# Side-chain changes in a minibinder against SigI

A tyrosine, able both to pack and to hydrogen bond, stood out in the largely aliphatic site on the target, RNA polymerase sigma factor SigI from Erysipelotrichaceae. All structures and effects on binding were computed, not measured.

Target: MKQMRVDNTIEKQVKAAKYNPLLADALIKQYKPFIATITSEVCKRHVVYGVDDELSFAMLGFYHAINSYESDKGTFLNYAARVMKHKVIDYLRSEKKHTLISLDESDEENQTLLDHIPSNTYRYTIPATTAIQAELIEFQQELQSFSLQLTDIAKQAPKQTRTLEACRQIIYVAIEKPSLIMQLKESKRLPIKDILQLINIDRKIIERHRSYIIALLIIYSNGYEFMREHLHKITKPKTKGVIS

Starting binder: SRKEEILDIMIELFGNNEDIEEIIREFFDILIEQLEDDDVDELLDILRRIRDGDEEAIEEYRDFIERIASRSPGAGDILILFGNVVAEGIDAYQ

That tyrosine, target Y212, hydrogen bonded to D77 of the 94-residue binder, which engaged the site mainly through helices 2 and 5. Each trial was compared with the parent, the best design up to that point.

## I30T

Predicted binding after I30T was worse than that of the parent. In binder helix 2, I30 had packed against target L150, T151 and A154, which threonine only grazed. The smaller, more polar side chain probably covered this patch poorly, and I30 was kept.

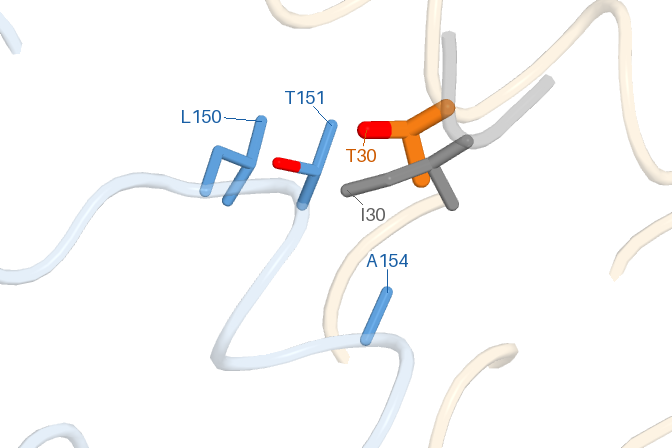
I30T beside target L150, T151 and A154, with the old side chain gray, the new one orange and target residues blue. These views use one predicted model apiece and draw its polar contacts as dashes; the text goes by what most predictions agree on, which may be fewer bonds.

## I78L

In a word, the predicted effect of I78L was neutral. Both isomers packed from helix 5 against target I153 and A154, suggesting tolerance of either branching pattern. The parent was retained.

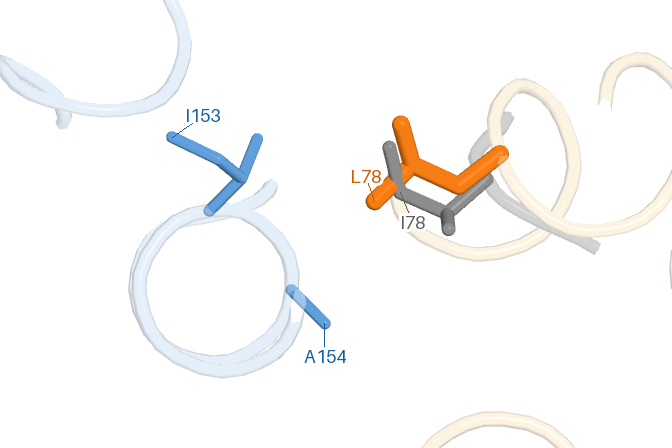
I78L beside target I153 and A154.

## A75I

With A75I, modelled binding rose. Alanine in helix 5 had lightly touched target A157, while isoleucine also reached A154 and P158. These contacts remained faint, but added nonpolar coverage may explain the gain. This design became the parent.

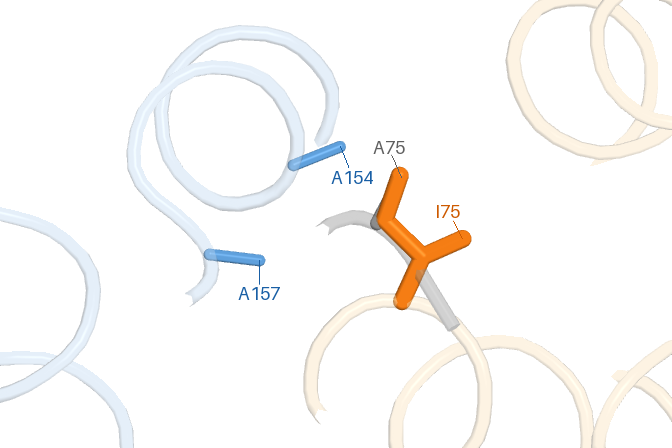
A75I beside target A154 and A157.

## I78L with I75 present

Predicted affinity after I78L stood level with that of the new parent. Leucine again reproduced the packing on target I153 and A154, and was not adopted.

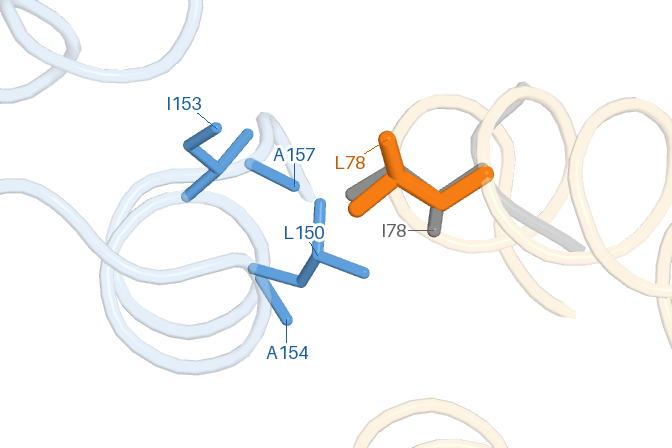
I78L among target L150, I153, A154 and A157.

## E26Q+G89Q

E26Q+G89Q was predicted to favor complex formation. In helix 2, Q26 gave up the glutamate's hydrogen bond to target Q140, preserved the bond to the L150 backbone, and extended its packing from L150 to Q149 and T151. In helix 5, G89 had only brushed target Q133, whereas Q89 hydrogen bonded to T130 and packed on I132.

Elsewhere, binder N17 gained a hydrogen bond to target Q133, the binder D19 backbone bonded to Q140, and binder I23 packed on F139. Neither change could be credited alone, and both were carried forward.

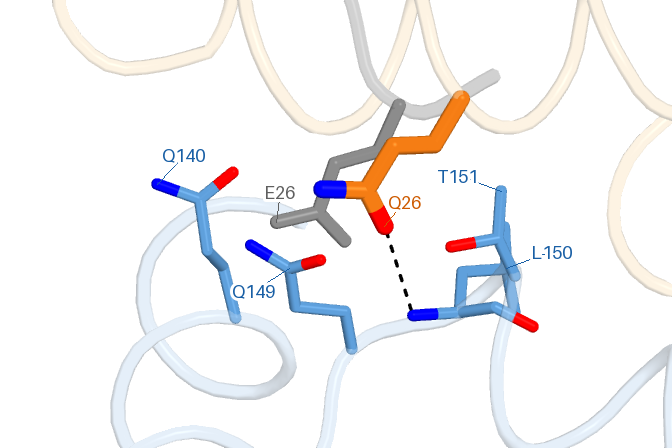
E26Q among target Q140, Q149, L150 and T151.

## K3E

Modelling K3E suggested essentially unchanged binding. Neither side chain made lasting target contact from helix 1, which probably explains why reversing the charge mattered little. K3 was kept.

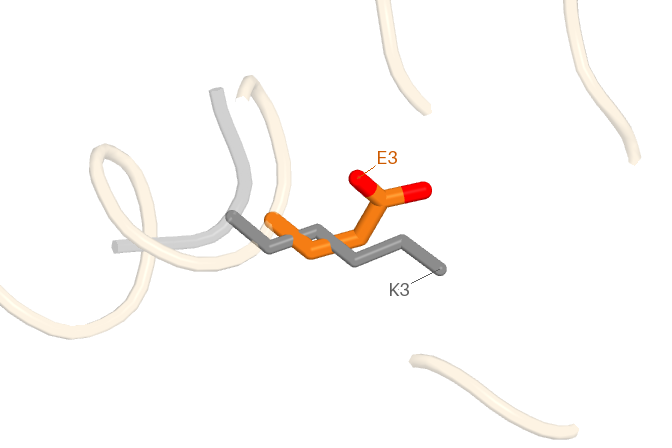
K3E, with no target residue close enough to be drawn.

## I23M

Predicted binding after I23M was on par with that of the parent. Methionine preserved the packing of helix 2 on target F139 and Q140, although the backbone hydrogen bond from this position to Q140 disappeared. Either nonpolar side chain seemed adequate, and I23 remained.

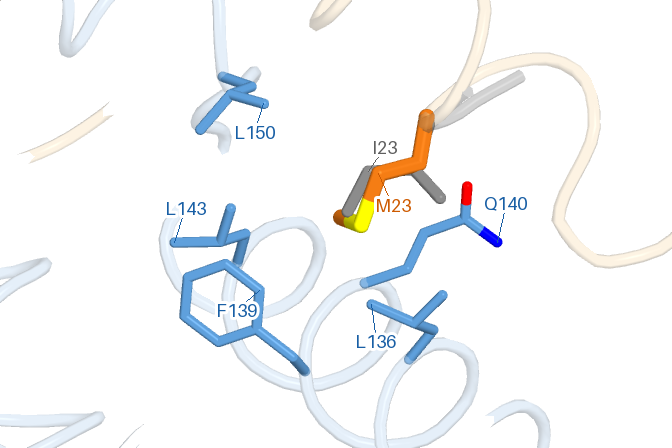
I23M among target L136, F139, Q140, L143 and L150.

## I75W

The computed outcome of I75W was, in a word, worse. In the parent, I75 packed on target A157; tryptophan packed on A154 instead, and the backbone bonds from binder D19 and I23 to target Q140 were lost. Since isoleucine had outperformed alanine, the position appeared to suit moderate bulk better than a large, rigid ring. I75 was retained.

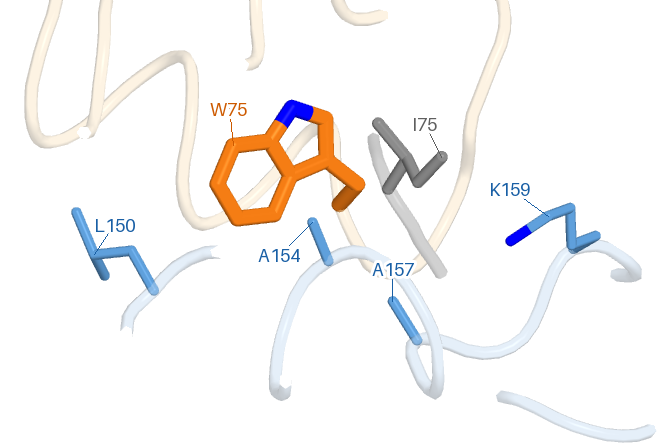
I75W among target L150, A154, A157 and K159.

## F27M

Modelled binding dropped with F27M. F27 in helix 2 had only skimmed target L150, and methionine made no persistent contact. That small difference hardly explained the result, but binder N17, D19 and I23 also lost their contacts with target Q133, Q140 and F139, respectively. The ring may have helped position this segment, and it was kept.

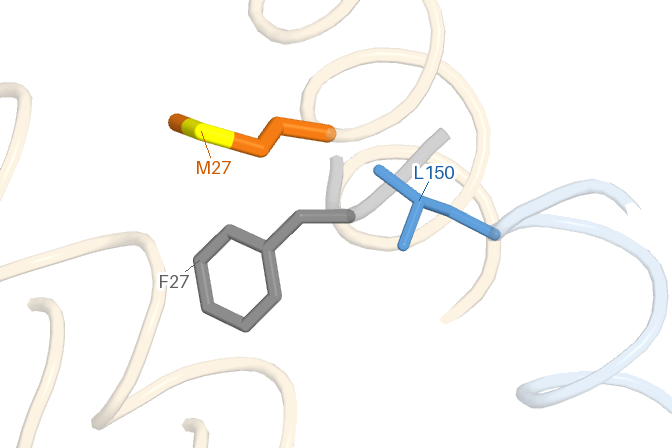
F27M beside target L150.

## I75Q+D77A

Predicted affinity after I75Q+D77A stood far below that of the parent. Q75 traded packing on target A157 for a hydrogen bond to the A154 backbone. D77 in helix 5 had formed a salt bridge with target R168, hydrogen bonded to Y212 and packed on I234; alanine only grazed the latter two, and the binder shifted on the target. Removing the carboxylate was a plausible cause, but its effect was not isolated. Both changes were discarded.

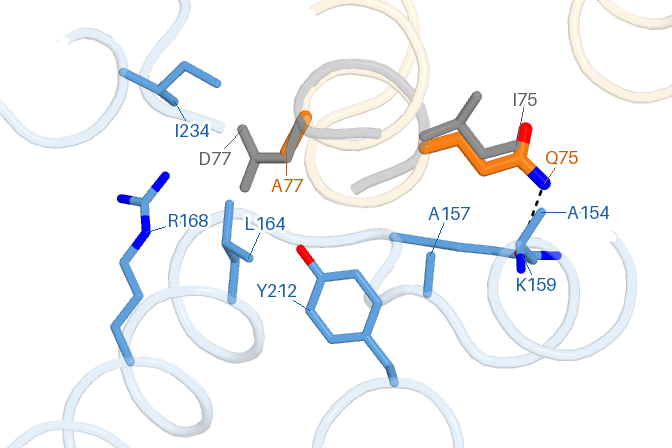
I75Q+D77A among target A154, A157, K159, L164, R168, Y212 and I234.

## N84F

N84F was predicted to leave complex formation largely unaffected. Asparagine in helix 5 had packed on target H230, and phenylalanine also reached K233. Extra contact with these polar residues brought no evident benefit, so N84 stayed.

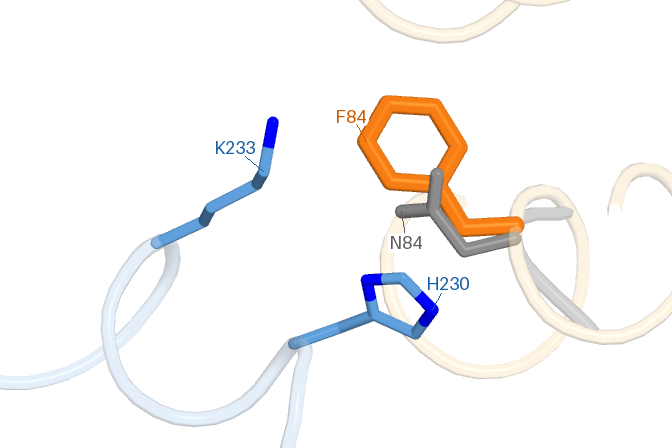
N84F beside target H230 and K233, with the old binder laid onto the new pose.

## G74W

Modelling G74W suggested far poorer binding. G74 in helix 5 had made a backbone-to-backbone hydrogen bond with P158 in a target loop. With tryptophan, the binder could not be placed reliably, so its contacts were unknown. Such a close backbone approach probably left no room for an indole, and glycine was retained.

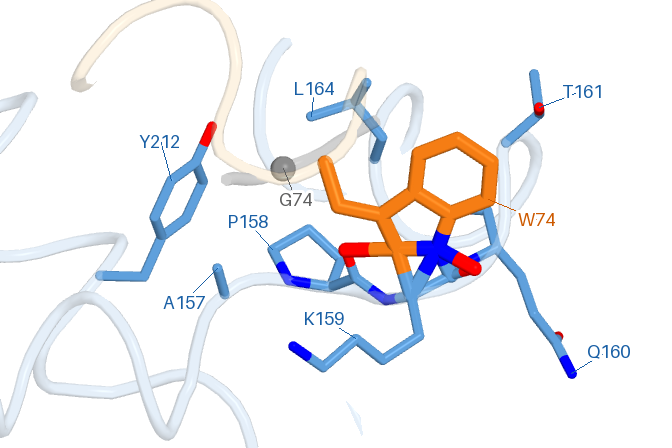
G74W among target A157, P158, K159, Q160, T161, L164 and Y212.

## D77E

Predicted binding after D77E matched that of the parent. Glutamate kept the salt bridge to target R168 and the hydrogen bond to Y212, while packing on L164 in place of I234. The carboxylate appeared to work at either chain length. D77 remained.

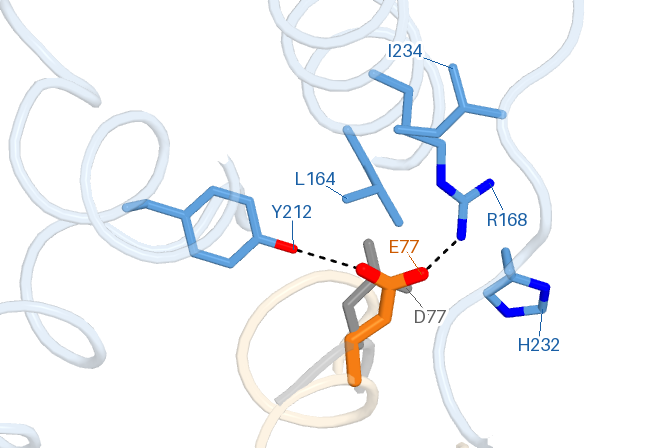
D77E among target L164, R168, Y212, H232 and I234.

## D19A+I30W

In short, the prediction for D19A+I30W was much worse. In the loop before helix 2, A19 still packed on target I137 but lacked the backbone bond to Q140. W30 held only target A154, losing the isoleucine's contacts with L150 and T151. A poor fit of the ring would agree with I30T in suggesting a need for a medium aliphatic side chain, though D19A may have contributed. Neither change was kept.

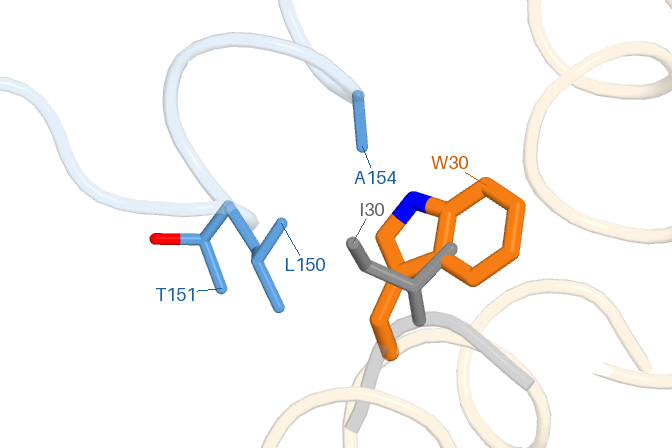
I30W beside target L150, T151 and A154.

## Q26H+F82M

With Q26H+F82M, modelled binding fell. H26 still packed on target L150 and T151 but lost Q149 and the hydrogen bond to the L150 backbone. F82 in helix 5 had spanned target L136, F139, L150 and M227, of which methionine retained only L150. Either loss could have accounted for the decline, and the parent stood.

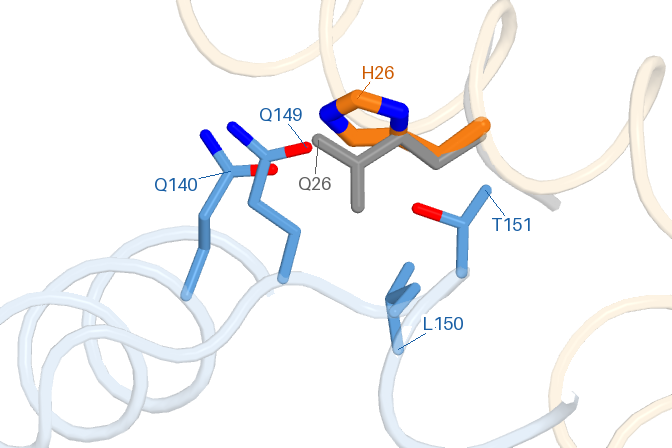
Q26H among target Q140, Q149, L150 and T151.

## L81I

Predicted affinity after L81I stood above that of the parent. In helix 5, leucine had packed on target H230 and I234, whereas isoleucine packed on I219, M227 and L231. Branching nearer the backbone may have seated the side chain better in this more uniformly hydrophobic patch. The change was adopted.

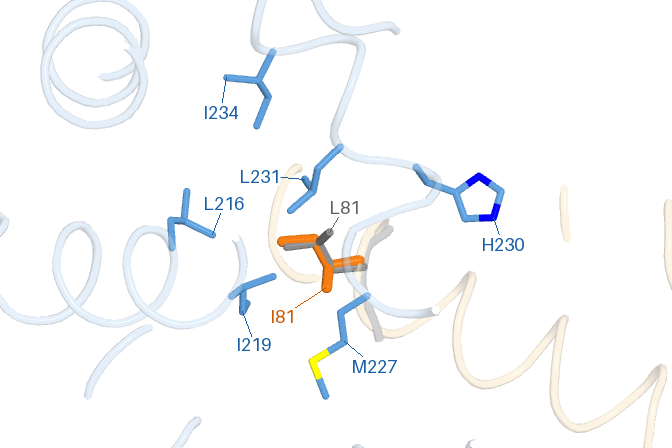
L81I among target L216, I219, M227, H230, L231 and I234.

## Final design and site preferences

The best design carried E26Q+A75I+L81I+G89Q. Its interface was modelled with confidence, and its predicted binding was far better than that of the starting binder.

Final binder: SRKEEILDIMIELFGNNEDIEEIIRQFFDILIEQLEDDDVDELLDILRRIRDGDEEAIEEYRDFIERIASRSPGIGDILIIFGNVVAEQIDAYQ

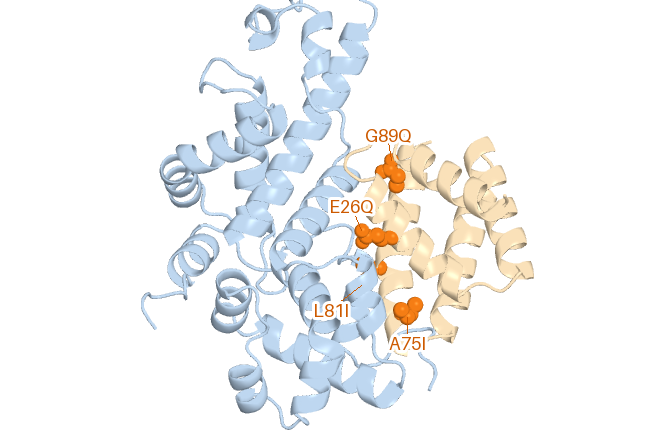
The final complex, with the target pale blue, the binder pale orange and side chains differing from the start as orange spheres.

The predictions favored medium nonpolar side chains along binder helices 2 and 5: isoleucine at 30, 75 and 81, isoleucine or leucine at 78, and isoleucine or methionine at 23. These covered target F139, the stretch from L150 to A157, and the patch around M227. Phenylalanine was preferred at binder 27 and, on evidence from a paired change, at 82.

Among polar contacts, the predictions supported an acidic residue at binder 77 facing target R168 and Y212, and glutamines at 26 and 89, tested as a pair, bonding to the target L150 backbone and T130. Glycine suited binder 74 against the target P158 backbone.

Added bulk at binder 84 and charge reversal at 3 offered no predicted gain. The predictions argued against threonine at 30, tryptophan at 74 or 75 and, less certainly, tryptophan at 30 or loss of the carboxylate at 77.